# Nanobody mutations against an XRE family transcriptional regulator

The target was an XRE family transcriptional regulator from Alphaproteobacteria.

Target sequence: MRLTAIFARNLRLCRQESGLTQERLAEFAGLDRNFIGKLEREECSPTLETIEALSLALQINAERLIERPFLTPQK

Starting nanobody, numbered sequentially along the chain: QVQLVESGGGLVQPRGSLRLSCAASGFTFSIIFMSWYRQAPGKEREMVSTIAVKNGYTNYSDSVKGRFTISRDNAKNTVYLHMNSLKPEDTAVYYCNAWTRSDDPWGQGTQVTVSS

All structures and binding outcomes described here were predicted by computation, and none was measured.

## Trial 1: Y57E and R101K

With Y57E and R101K, predicted binding was far weaker than for the starting design, the initial baseline. In CDR2, the binder's Y57 had hydrogen-bonded to the backbone of target A29 and rested against the helical residues A53, L56 and A57. In CDR3, R101 had only grazed target E17 and S18. The variant could not be placed reliably. Glutamate is probably a poor partner for that nonpolar patch, but this trial did not separate the mutations.

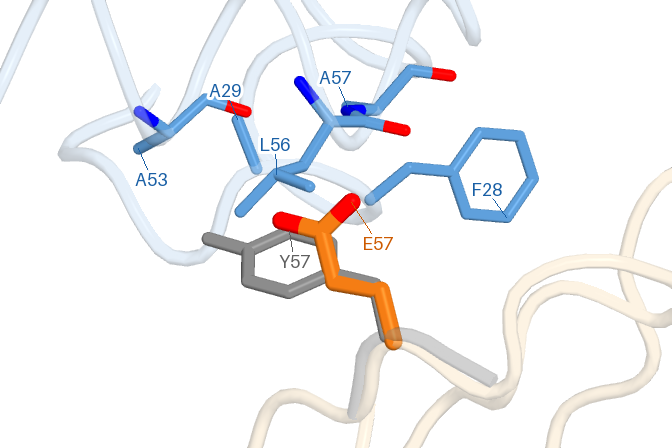
Y57E overlaid on the baseline pose, with the old side chain gray, the new one orange, and target F28, A29, A53, L56 and A57 blue. In every panel, a dashed line is a polar contact in that particular model; the text goes by what most predictions agree on, which may be fewer bonds.

## Trial 2: F33T and N59L

The F33T and N59L variant ranked far lower and had no dependable pose. In CDR1, the binder's F33 had packed against target F28 and A57, while N59 in CDR2 had hydrogen-bonded to the backbone of target F28 and touched G30. Threonine offers much less packing surface, and a leucine side chain cannot hydrogen-bond, so either change could have been responsible.

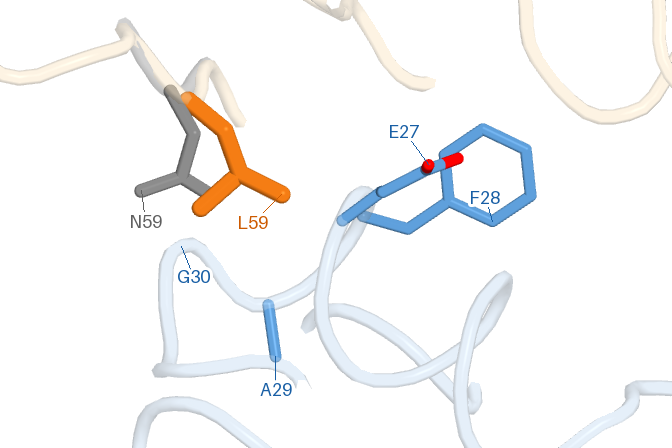
N59L overlaid on the baseline pose, beside target E27, F28, A29 and G30.

## Trial 3: F33L

F33L alone decreased predicted affinity. The nanobody took a different pose, in which L33 met target L13 instead of F28 and A57. Since leucine is also hydrophobic, the original site may have needed the size or flat face of an aromatic ring.

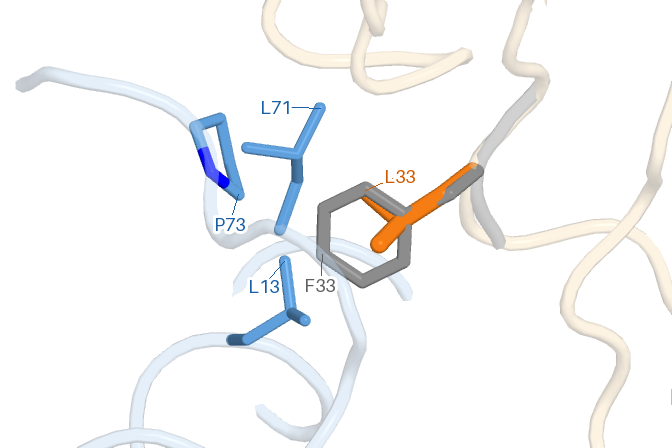
F33L with the old binder overlaid on the new pose, near target L13, L71 and P73.

## Trial 4: I32R and F33G

Combining I32R and F33G in CDR1 gave what was expected to be a far weaker binder. Binder I32 had only brushed target Q59, whereas F33 had lain against target F28 and A57. No reliable pose emerged. Glycine removes the ring and loosens the loop, a plausible cause, although the arginine may have contributed.

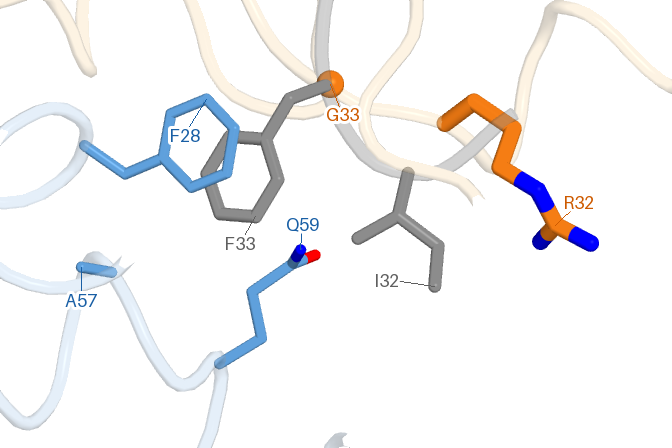
F33G and I32R overlaid on the baseline pose, with target F28, A57 and Q59.

## Trial 5: I32H and R101V

Predicted affinity decreased sharply with I32H and R101V, and the binding mode became uncertain. Both original residues sat at the fringe of the interface, binder I32 by target Q59 and binder R101 by target E17 and S18. Such faint contacts did not explain so large a loss.

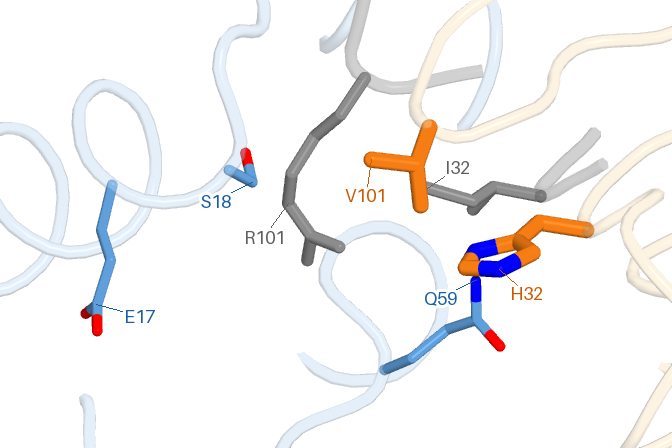
R101V and I32H with target E17, S18 and Q59.

## Trial 6: Y57R

Y57R ranked lower than the baseline. Arginine still lay against target A53 and L56, but lacked the tyrosine's contact with A57 and its hydrogen bond to the A29 backbone. Binder N55 also lost its hydrogen bond to the backbone of target L56. Arginine's aliphatic stem seemed to replace only part of the ring's packing.

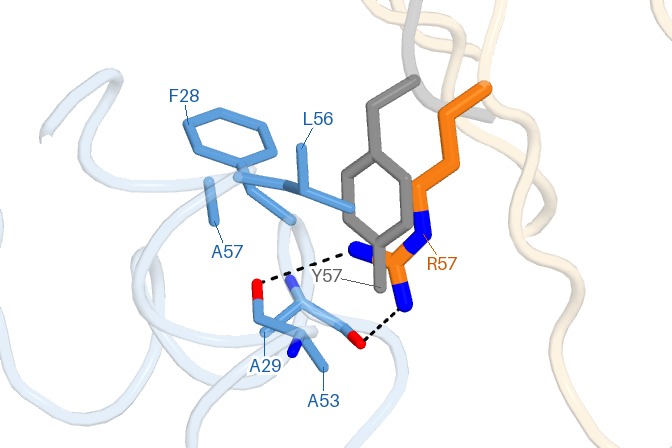
Y57R beside target F28, A29, A53, L56 and A57.

## Trial 7: N97L

N97L in CDR3 made predicted binding much weaker. The asparagine had hydrogen-bonded to target R24, and the leucine variant had no trustworthy pose. In the baseline, R24 also formed a hydrogen bond with binder Y37 and a salt bridge with binder D104, so a nonpolar side chain probably suited this polar cluster badly.

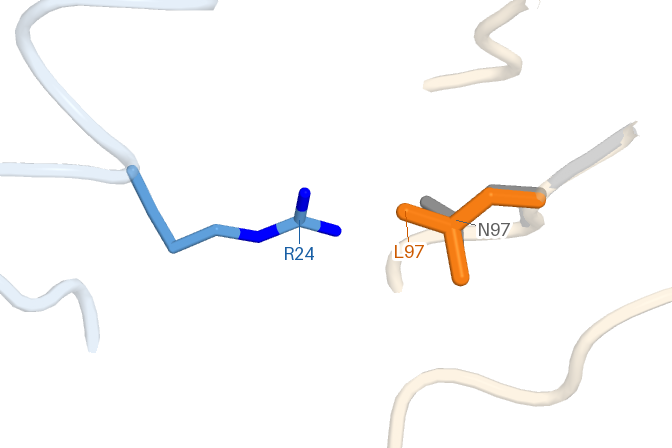
N97L overlaid on the baseline pose, next to target R24.

## Trial 8: I32R and F33L

Together, I32R and F33L ranked far below the baseline. Binder I32 had skimmed target Q59 and binder F33 had covered target F28 and A57, but the variant's contacts could not be assigned with confidence. F33L alone had cost less in trial 3, suggesting that arginine added a penalty in this combination.

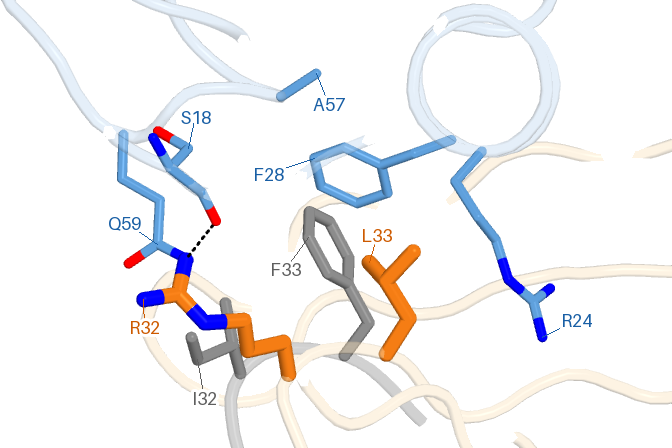
F33L and I32R with target S18, R24, F28, A57 and Q59.

## Trial 9: R101H

The R101H variant was expected to be a much weaker binder, and no convincing complex was found. Binder R101 had made only glancing contact with target E17 and S18. Losing a positive charge near E17 might have mattered, but the contacts alone did not account for the drop.

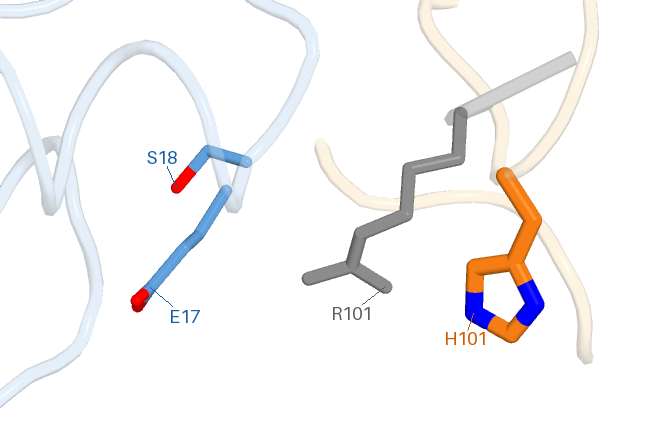
R101H overlaid on the baseline pose, near target E17 and S18.

## Trial 10: I32T and Y57W

Pairing I32T with Y57W greatly decreased predicted affinity and left the pose unresolved. Tryptophan is aromatic, but it is bulkier than tyrosine and lacks the hydroxyl, so it may have fitted poorly between target A29 and the helix bearing A53, L56 and A57. Its effect could not be separated from that of I32T, at the edge by target Q59.

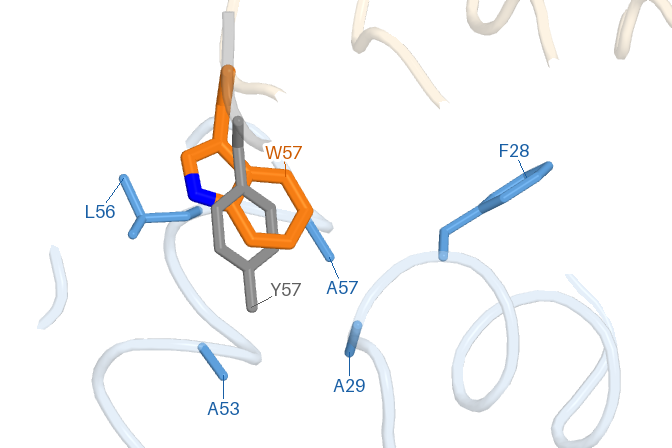
Y57W beside target F28, A29, A53, L56 and A57.

## Trial 11: Y57E

On its own, Y57E ranked far lower, again without a reliable pose. This mutation was therefore enough to produce a loss like that in trial 1. A carboxylate cannot donate a hydrogen bond to the backbone of target A29, and burying its charge against target A53, L56 and A57 would probably be costly.

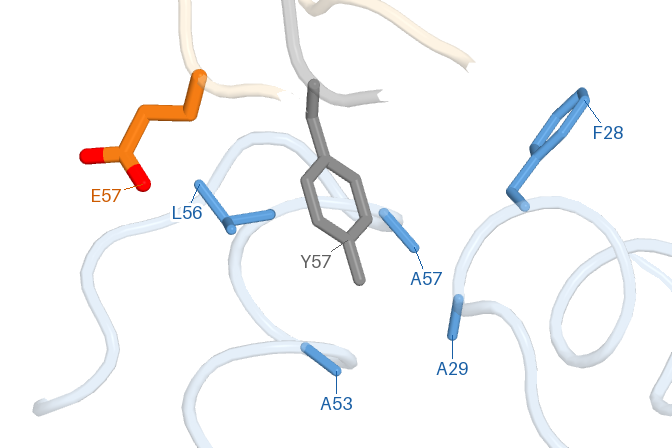
Y57E with target F28, A29, A53, L56 and A57.

## Trial 12: W99D

Predicted binding was far weaker after W99D in CDR3. The tryptophan had packed against target loop residues G19 and L20 and the helical F28, while the aspartate variant could not be positioned with confidence. A short, charged side chain was likely unable to cover this largely nonpolar surface.

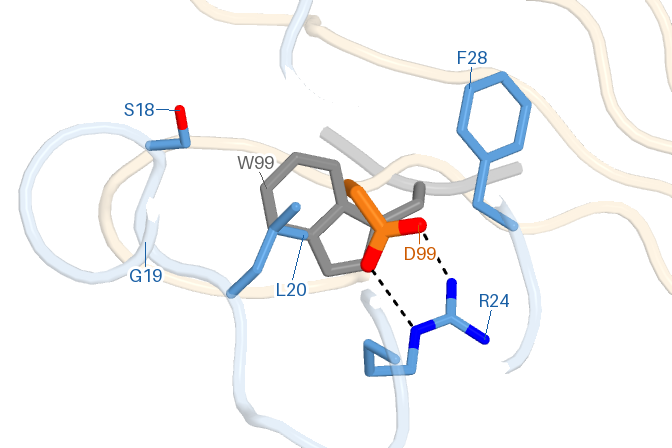
W99D among target S18, G19, L20, R24 and F28.

## Trial 13: W99H

Predicted binding was stronger after W99H, and this variant became the baseline. Histidine kept the packing against target L20 and F28 and added a hydrogen bond to the backbone of target S18. Elsewhere, the backbones of binder I32 and K54 gained hydrogen bonds to target Q59, and binder A52 settled against the same residue. Binder N59 lost its contact with target G30.

The smaller ring apparently preserved enough packing while offering a polar group to the target's loop. It may also have let CDR1 and CDR2 sit closer.

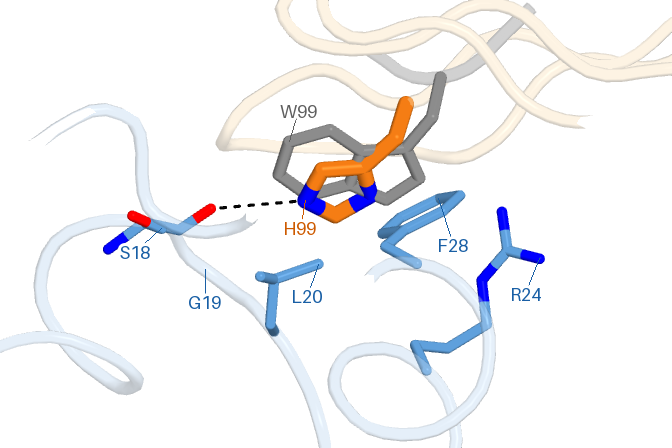
W99H among target S18, G19, L20, R24 and F28.

## Trial 14: Y57V and R101K

Adding Y57V and R101K to the new baseline decreased predicted affinity steeply. Binder Y57 had contacted target L56 and A57, but valine reached only L56. Binder R101 had hydrogen-bonded to the backbone of target E17 in this baseline, whereas lysine merely brushed E17, S18 and G19. Both positions gave up a contact, so this trial alone could not assign the loss.

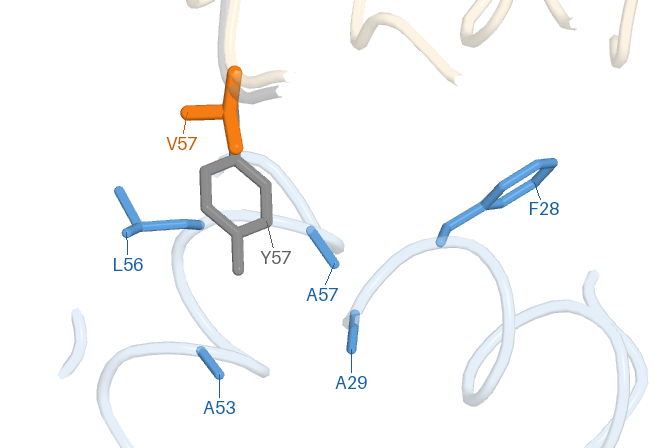
Y57V beside target F28, A29, A53, L56 and A57.

## Trial 15: T50Y

T50Y in CDR2 ranked much lower than the baseline. The threonine had sat against target F28, and the tyrosine variant gave no credible pose. Binder F33 and H99 already flanked F28, so there was probably little room for another ring.

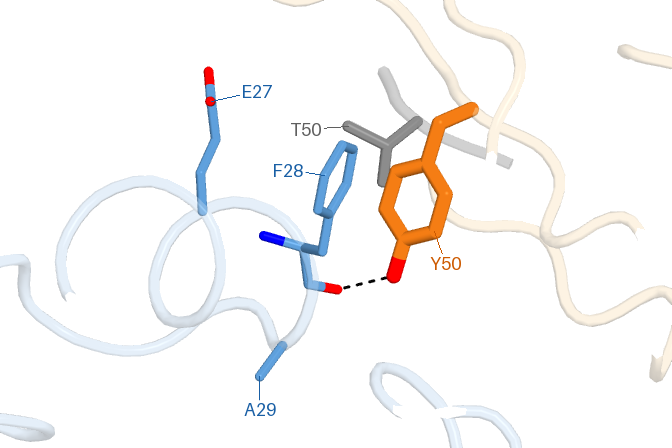
T50Y next to target E27, F28 and A29.

## Trial 16: R101K

By itself, R101K ranked higher and was carried forward with W99H. The arginine's hydrogen bond to the backbone of target E17 gave way to light contact with E17, S18 and G19, and binder framework residue Y37 stopped packing against target E27. These changes did not explain the gain, though lysine kept the positive charge that histidine would largely have lacked in trial 9. The result pointed to Y57V as the damaging mutation in trial 14.

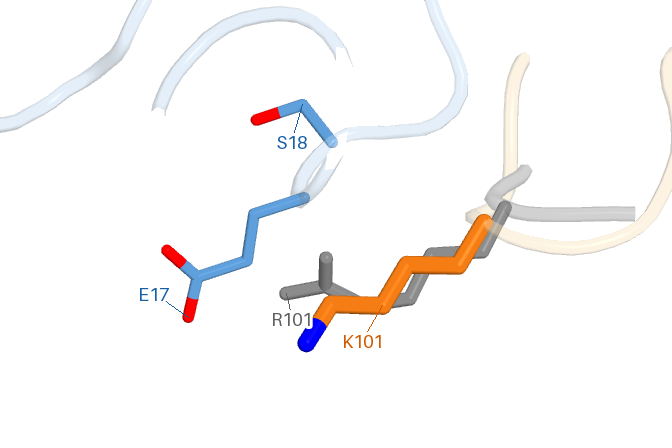
R101K near target E17 and S18.

## Trial 17: K54S and H99W

With K54S and the reversion H99W, the nanobody was expected to be a far weaker binder. In CDR2, K54 had held target Q59 through packing and a backbone hydrogen bond, but serine made no consistent contact. Tryptophan still met target L20 and F28 but lacked histidine's bond to S18. The pose shifted, with binder I32 and A52 losing their interactions with target Q59, and binder F33 leaving target L20. Harm from the reversion would agree with trial 13, but the share due to K54S was unknown.

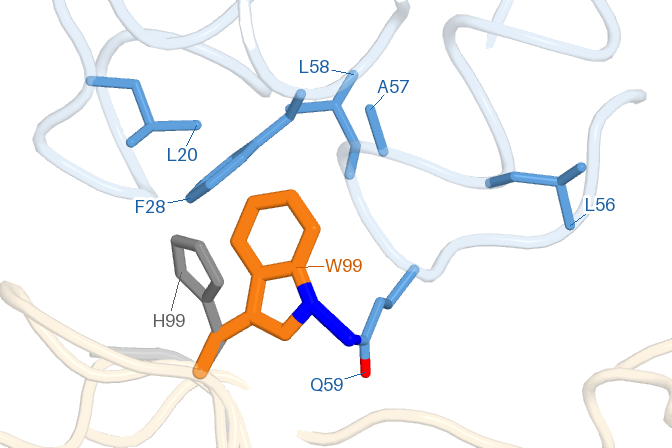
H99W with the old binder overlaid on the new pose, among target L20, F28, L56, A57, L58 and Q59.

## Trial 18: I32S and F33W

Predicted affinity increased with I32S and F33W, and both joined the baseline. Binder F33 had touched target L20, F28 and A57. Tryptophan spread across S18, L20, F28, L58 and Q59 and hydrogen-bonded to the A57 backbone. Binder S32 only grazed target Q59, without the backbone hydrogen bond that I32 had made, but the backbones of binder I31 and V53 gained bonds to Q59.

Binder T50 also gained contact with target E27, while binder Y57 lost its hydrogen bond to target A29 and binder H99 drew away from target F28. The indole's broad face and NH donor offered a plausible reason for the gain, although neither mutation was tested alone.

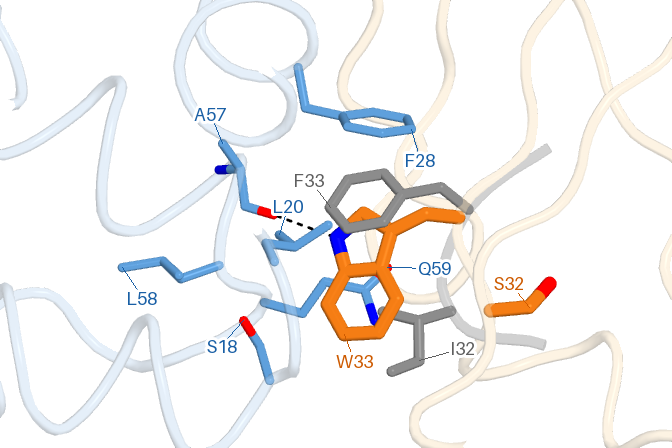
F33W and I32S with target S18, L20, F28, A57, L58 and Q59.

## The final design

The best design came from trial 18 and carried I32S, F33W, W99H and R101K. It ranked far higher than the starting nanobody, and its interface was predicted with confidence.

Final sequence: QVQLVESGGGLVQPRGSLRLSCAASGFTFSISWMSWYRQAPGKEREMVSTIAVKNGYTNYSDSVKGRFTISRDNAKNTVYLHMNSLKPEDTAVYYCNAHTKSDDPWGQGTQVTVSS

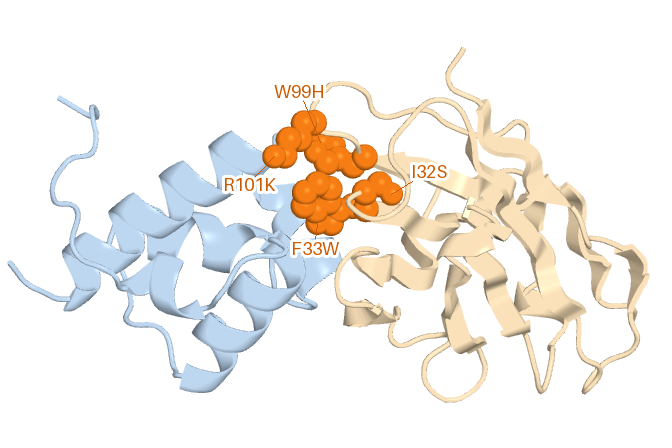
The whole final complex, with the target pale blue, the binder pale orange and the side chains that differ from the start as orange spheres.

## What the predictions favored

The predictions favored rings over the nonpolar surface around target L20, F28, L56 and A57. Binder position 33 did best with a large aromatic, ultimately tryptophan alongside S32, and every variant with a smaller residue than phenylalanine ranked lower. Position 57 favored tyrosine over charged residues or valine, probably in good part for its packing, since the best design lacked its hydrogen bond. Position 99 preferred histidine, which combined packing with a bond to the backbone of target S18. Position 50 favored compact threonine over tyrosine.

Polar contacts surrounded this core in the final model. Binder N97 and D104 held target R24, binder Y37 bonded to target E27, and binder N55 and N59 bonded to the backbones of target L56 and F28, respectively. The backbones of binder I31, V53 and K54 engaged target Q59. At the rim, position 101 appeared to favor a positive charge, with lysine ahead of arginine once H99 was present.

The predictions argued against shrinking position 33, putting acidic residues at 57 or 99, adding bulk at 50, or making 97 nonpolar. They also cautioned against treating lightly contacting positions such as 101 as free to change.